Nanobody mutants against a YdeI/OmpD-associated family protein

The target is a YdeI/OmpD-associated family protein from Actinomycetota.

Target sequence: MAGDLPTLTLADAADWDAWLAANPESPGAWLVIAKKSSTMRTPSYAETVEVALCHGWIDSQARRHDDDSYRQRYTPRRRRSPWSQTNRATAERLIAEARMRPAGLAQVEAAKADGRWEQP

Starting nanobody: QVQLVESGGGMVQPGGSLRLSCAASGFTLSNYEMSWVRRAPGKGPEWVSDINYRDGATNYADSVKGRFTISRDNAKNTLYLQMNSLKPEDTALYYCVKEEIIDGDLIESWGQGTQVTVSS

Backbone model:
């Protein structure tokens, strides 16, 4: 139920990584991300994407949250979820850095096995 | 210049149907996260539905599930909301919204809205 997903206010990327590790069966979550003008401490959008890829999760819609922040929806990748060129490049770098978790590696291997990795 | 033009609103009886359209220009609709948001009299914006541009997955607010269907026609660069079994609480100004993350900030482009009135 995408509309019932928890909203998480986390201090940094390490907190996001820990939440994903503790919640592998979760159907998704909204992350509160500080706007550029805000002094709130949250992970940056770029950091949340990177960590999500490590766990086989993907971003989708964002929503307004308040004057200082927005919410970014993250879910586990669906089976036939396409891989953008940007996400493939990020995943390759994360693999080379030995940062990918087993769930993230499984998603990459599945995409390679069924041809999605080689799609434009 | 980005433009979003909603249409298809009007007055209907409870139980009736309407189909809203959002004609997009200045960008390719299928490359962006798109959503419908409504604003009832005296209330703030309420998210209604969205469609993930990457895989076409759709999500709905609990209040409209089973009654509303979001879709798109990429050839016409148009987003749709089919609204069935309309209720008085669906009375609102309905907006089509394009979302993107620029420089770590959420940027939303809104149409002018189309009025839906369900008279009891």
């Amino acid at each position: 139920m995408a509309g019932d997903l928890p909203t998480l206010t986390l201090a940094d990327a390490a907190d996001w990584d820990a939440w994903l590790a503790a919640n592998p069966e979760s159907p998704g979550a909204w992350l509160v991300i500080a706007k550029k003008s805000s002094t709130m401490r949250t992970p940056s959008y770029a950091e949340t994407v990177e960590v999500a890829l490590c766990h086989g999760w993907i971003d989708s819609q964002a929503r307004r949250h308040d004057d200082d922040s927005y919410r970014q929806r993250y879910t586990p990748r669906r089976r036939r979820s396409p891989w953008s060129q940007t996400n493939r490049a990020t995943a390759e770098r994360l693999i080379a850095e030995a940062r990918m978790r087993p769930a993230g590696l499984a998603q990459v291997e599945a995409a390679k096995a069924d041809g999605r990795w080689e799609q434009p | 210049q980005v433009q979003l033009v909603e249409s298809g609103g009007g007055m209907v009886q409870p139980g009736g149907s309407l189909r809203l359209s959002c004609a997009a220009s200045g960008f390719t609709l299928s490359n962006y996260e798109m959503s419908w948001v409504r604003r009832a009299p005296g209330k703030g914006p309420e998210w209604v539905s969205d469609i993930n541009y990457r895989d076409g997955a759709t999500n709905y607010a609990d209040s409209v599930k089973g009654r509303f269907t979001i879709s798109r026609d990429n050839a016409k660069n148009t987003l749709y909301l089919q609204m069935n079994s309309l209720k008085p609480e669906d009375t609102a100004l309905y907006y089509c919204v394009k979302e993107e993350i620029i420089d770590g900030d959420l940027i939303e482009s809104w149409g002018q809205g189309t009025q839906v009135t369900v008279s009891s």

All structures and binding effects described here are computed predictions, and none has been measured.

What does I101V/L106F do to the starting nanobody, the first template? Both residues sit in CDR3, where I101 rests against target Y45 and Y70, and L106 against target A62, R63 and Y70.

The mutant ranks lower and is set aside. It has no reliably modelled pose, so its contacts are unknown. Valine may leave a gap, or phenylalanine may crowd its neighbours, but the paired swaps cannot be judged separately.

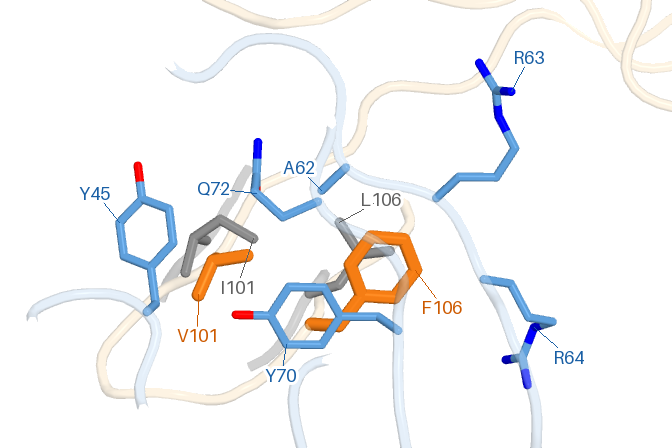
I101V/L106F is shown near target Y45, A62, R63 and Y70, with old side chains in gray, new ones in orange and target residues in blue. Each close-up shows one of several predicted models, with close polar atoms joined by dashes; the discussion ignores those that don't recur across predictions.

How does E33R/D50Q fare? In CDR1, E33 lies against target S60 and Q61. In CDR2, D50 touches target Q61 and forms salt bridges with target R63 and R73.

It is a poorer predicted binder, and the template stays. Its placement on the target is uncertain. Removing two acids and adding a base plausibly suits this arginine-rich surface badly.

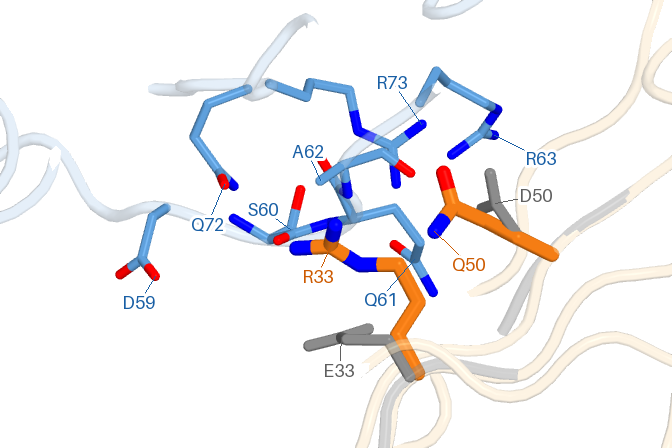
E33R/D50Q is laid onto the template's pose, near target S60, Q61, R63 and R73.

What follows from D50T/E108D? Binder D50 pairs with target R63 and R73, while E108 in CDR3 only grazes target R64.

This pair ranks below the template, with no dependable picture of the complex. Since E108 has so little contact to lose, the likelier cause is that neutral threonine cannot replace the salt bridges of D50.

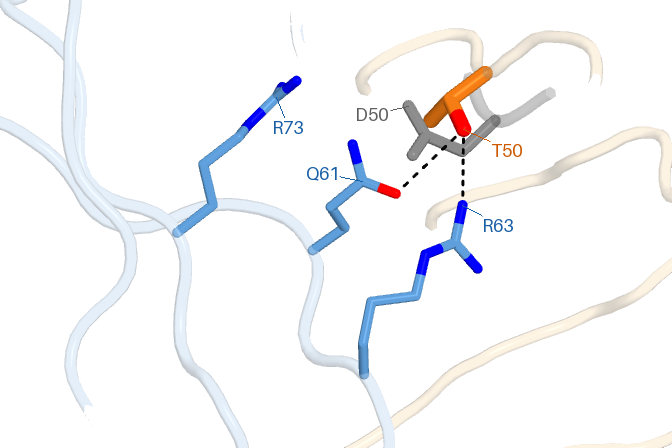
D50T is shown with target Q61, R63 and R73.

What happens with L106W alone, which puts tryptophan where CDR3 leucine meets target A62, R63 and Y70?

The result is a poorer predicted binder, so leucine stays. The new contacts cannot be read with confidence, but the broad, rigid indole may fit badly in a space that suits a smaller, branched side chain.

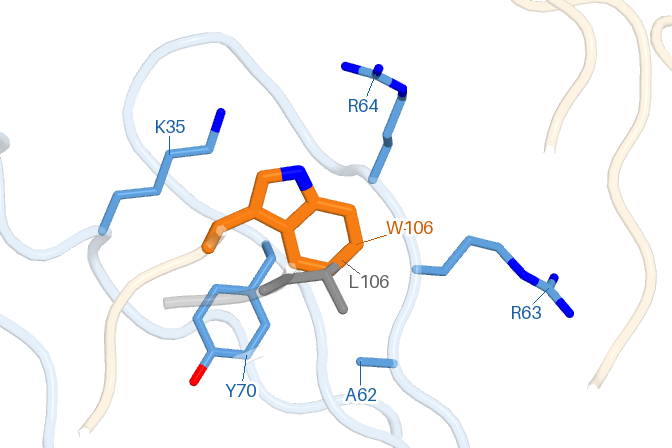
L106W is shown with target A62, R63, R64 and Y70.

Where does N59Y rank? This CDR2 asparagine makes only glancing contact with target A2 and R73.

It ranks about level with the template and is not carried forward. The tyrosine lies against target R73, as aromatic rings often do with arginine, yet the added contact brings no evident predicted benefit.

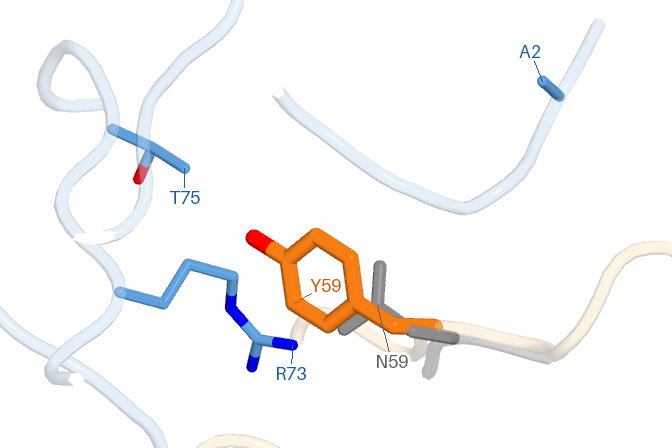
N59Y is shown with target A2, R73 and T75.

What is the effect of D50W, at the CDR2 position that touches target Q61 and pairs with target R63 and R73?

The mutant ranks lower, and no trustworthy pose emerges. This single swap shows that position 50 matters in its own right. Tryptophan, glutamine and threonine differ widely in size but all lack charge, which points to the salt bridges as the common loss.

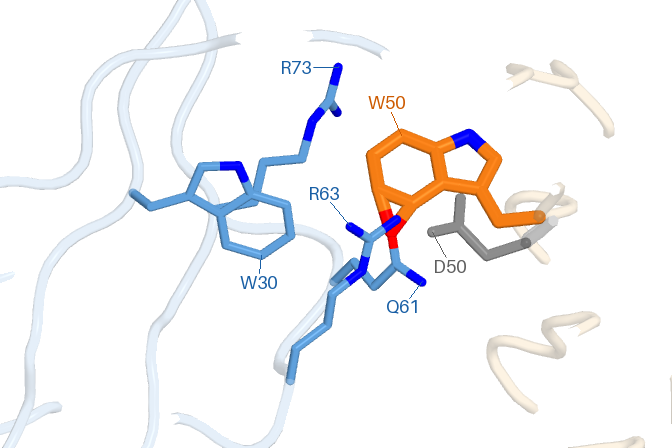
D50W is shown with target W30, Q61, R63 and R73.

How does A57F/E99D compare with the template? A57 in CDR2 touches target R78, and E99 in CDR3 hydrogen-bonds to the backbone of target A62.

It is a better predicted binder and becomes the template, with both swaps kept. F57 still meets target R78, while the shorter D99 only brushes target Q61 and A62 in this model. A phenyl ring may cover the arginine better than a methyl group does, though neither swap is tested alone.

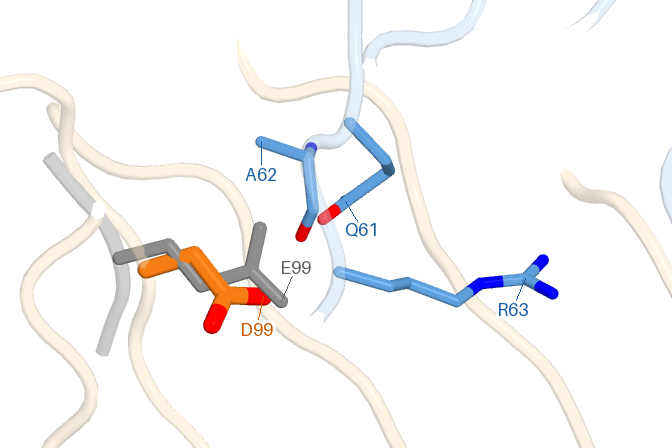
E99D is shown with target Q61, A62 and R63.

What does D99Y/L106R do to CDR3? Binder D99 sits lightly against target Q61 and A62, and L106 nestles among target A62, R63 and Y70.

This mutant ranks far lower and is dropped. Its binding arrangement is unresolved. The new arginine would bring positive charge near target R63, and tyrosine may be too large for position 99, so either could contribute.

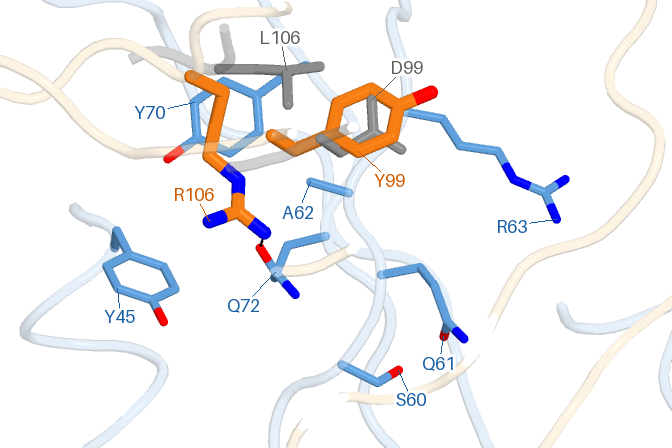
D99Y/L106R is shown with target Q61, A62, R63 and Y70.

What about E33S/D105Y? Binder E33 contacts target S60 and Q61, while D105 in CDR3 lies along target K35 and K36 and hydrogen-bonds to the K36 backbone.

The pair makes a far poorer predicted binder, whose position on the target is in doubt. Losing a small acid beside two lysines is a plausible cause, although this mutant cannot separate that from the change at position 33.

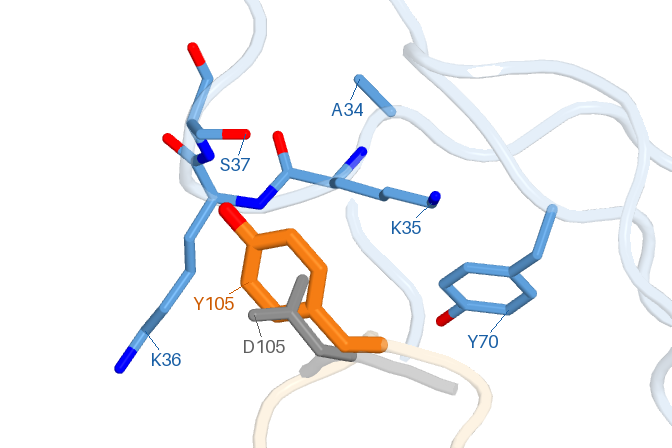
D105Y is laid onto the template's pose, near target K35, K36 and Y70.

How does F57W/D105R turn out? In the template, F57 leans on target R78, and D105 contacts target K35 and K36, bonding to the backbone of the latter.

It ranks far below the template, and its contacts cannot be assigned reliably. Arginine at 105 would face two lysines, making repulsion a reasonable guess. The larger ring at 57 may or may not add to the cost.

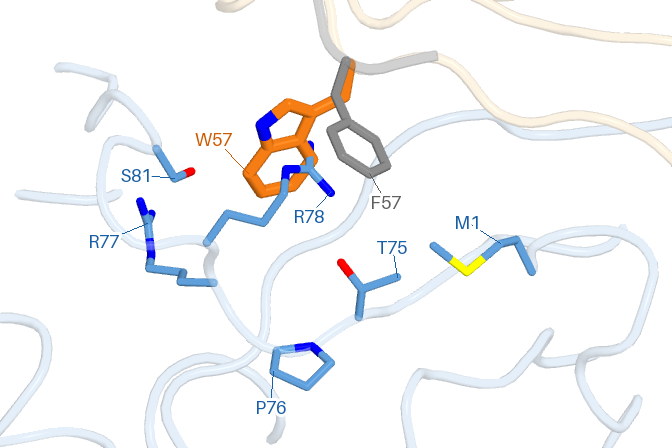
F57W is laid onto the template's pose, near target P76, R77, R78 and S81.

What comes of R54H? This CDR2 arginine rests on target I58 and P82, and makes both a salt bridge and a backbone hydrogen bond with target D59.

The mutant is a far better predicted binder and takes over as the template. H54 retains only the contact with target I58, but binder N52 gains a hydrogen bond to target R73, and binder D55 settles against target S81. The compact, mostly neutral histidine may let CDR2 seat more closely on a basic surface. A salt bridge can evidently be worth giving up when neighbouring residues gain.

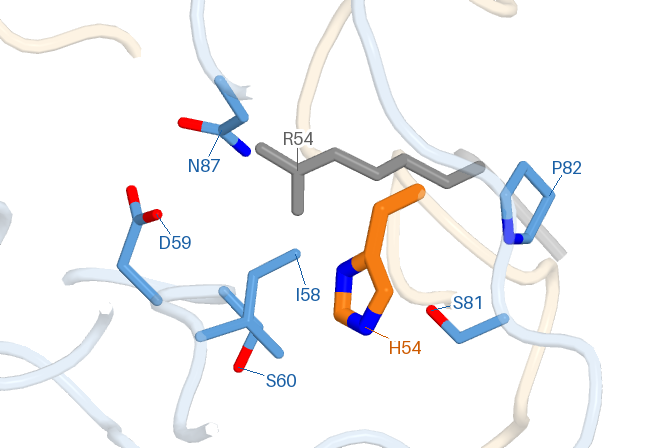
R54H is shown with target I58, D59, S81 and P82.

Where does H54R/I101K land? Binder H54 touches target I58, and I101 lies against the rings of target Y45 and Y70.

It ranks far lower, so the template holds. K101 still touches both tyrosines and adds a hydrogen bond to target Q72, while R54 merely skims target I58, D59, P82 and N87. Binder N52 and D55 lose their recent gains, and binder E33 loses a hydrogen bond to the target Q61 backbone. Undoing R54H probably explains much of the fall, and a charge among the tyrosines may add to it.

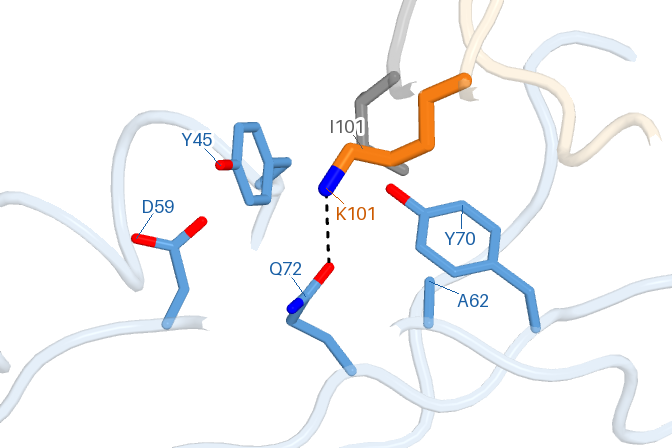
I101K is shown with target Y45, Y70 and Q72.

What does I101P/D103S do? In CDR3, I101 contacts target Y45 and Y70, and D103 forms a salt bridge with target K36.

A far poorer predicted binder results, without a settled pose. Proline offers less hydrophobic surface and may distort the loop, while serine cannot form the salt bridge. Their shares of the loss are unknown.

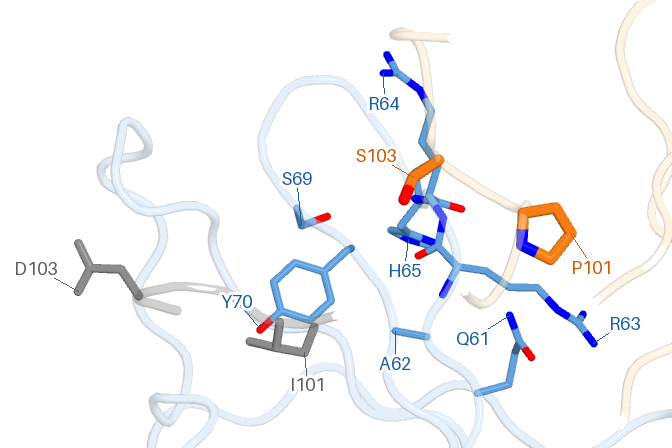
I101P/D103S is laid onto the template's pose, near target A62, R63, R64 and Y70.

How does E33L/H54F compare? Binder E33 lies against target S60 and Q61 and hydrogen-bonds to the Q61 backbone, while H54 touches target I58.

The mutant ranks far lower and cannot be placed with any certainty. Both swaps put purely hydrophobic side chains on a largely polar stretch of the target, which may be the problem. Phenylalanine keeps a ring at 54 but lacks histidine's hydrogen-bonding nitrogens.

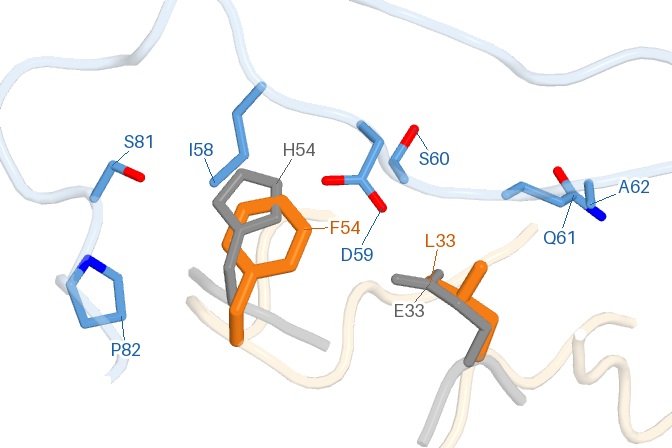
E33L/H54F is shown with target I58, D59, S60 and Q61.

What happens with E33S/G104N? Binder E33 has those same contacts with target S60 and Q61, and G104 in CDR3 hydrogen-bonds through its backbone to target Y70.

This mutant ranks higher, and both swaps enter the template. N104 keeps the bond to target Y70, adds hydrogen bonds to the backbone of target A34 and Y45, and rests on target S44. S33 scarcely reaches target S60 and Q61, but binder Y53 now lies against target D59 and S60, and binder H54 bonds to target S81. The asparagine's bonds are a likely source of the gain, though serine may help by making room. Because E33S is acceptable here, D105Y looks the likelier cause of the earlier E33S/D105Y result.

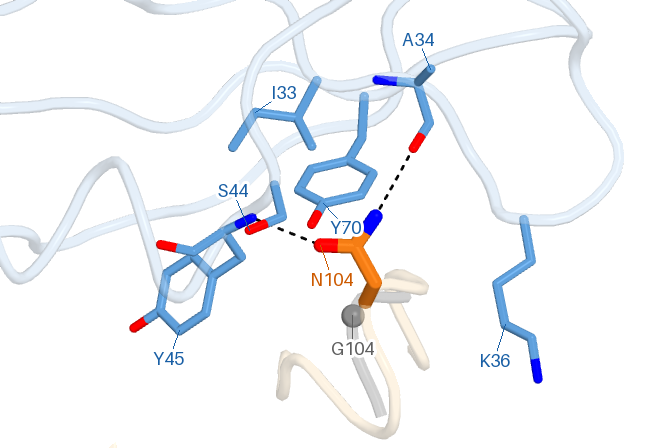
G104N is shown with target A34, S44, Y45 and Y70.

What is the effect of D50Y/D105L? Binder D50 touches target Q61 and pairs with target R63 and R73, while D105 rests on target K36 and bonds to its backbone.

It is a far poorer predicted binder and is not kept. No reliable complex is available to inspect. Both swaps remove an acid facing basic residues, a plausible cost shared by every replacement tried at either position.

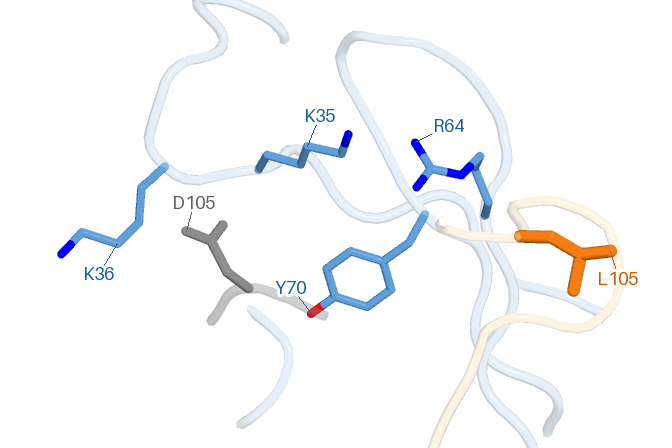
D105L is laid onto the template's pose, near target K35, K36, R64 and Y70.

How does L106E fare, with glutamate replacing the CDR3 leucine that meets target A62, R63 and Y70?

It ranks far below the template, and its pose remains undetermined. Although target R63 is close, this spot seems to need hydrophobic packing more than an opposite charge. Together with the aromatic and arginine mutants, this suggests that leucine's shape and lack of charge both matter.

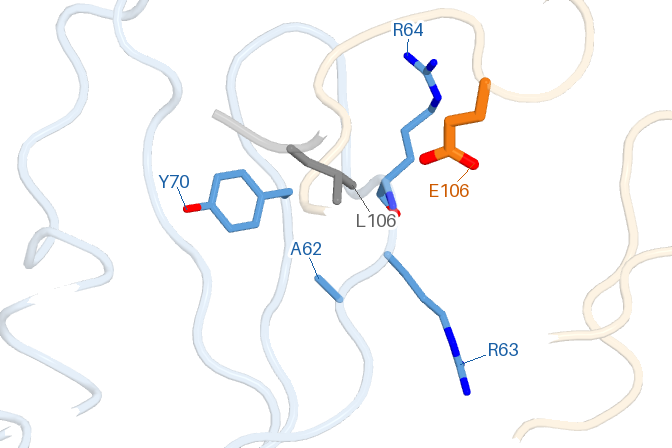
L106E is laid onto the template's pose, near target A62, R63, R64 and Y70.

The best design overall carries E33S/R54H/A57F/E99D/G104N. It is a far better predicted binder than the starting nanobody, and its interface is modelled with confidence.

Final sequence: QVQLVESGGGMVQPGGSLRLSCAASGFTLSNYSMSWVRRAPGKGPEWVSDINYHDGFTNYADSVKGRFTISRDNAKNTLYLQMNSLKPEDTALYYCVKDEIIDNDLIESWGQGTQVTVSS

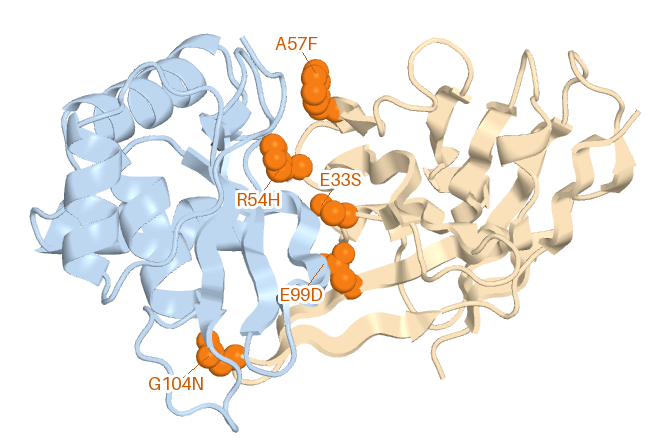
The final complex is shown with the target in pale blue, the binder in pale orange and the side chains that differ from the start as orange spheres.

Against this target, the predictions favor acids that face its basic residues: binder D50 at target R63 and R73, D55 at target R78, and D103 and D105 at target K36. They also favor branched hydrophobic side chains in CDR3, with I101 on target Y45 and Y70, and L106 among target A62, R63 and Y70.

Around these, compact polar residues are preferred. The clearest case is histidine over arginine at binder position 54, beside target I58 and S81. N104 reaches the target backbone, and D99 bonds in the final model to target Q61 and the A62 backbone. These two are supported only as parts of pairs, N104 with the small S33, and D99 with the aromatic F57 on target R78.

The predictions argue against removing the acid at binder position 50, and against a charge or a bulky ring at 106. Paired swaps also caution against replacing D105 or I101, and against making 33 and 54 both hydrophobic. They favor a close fit of whole loops over extra bulk or any one added contact.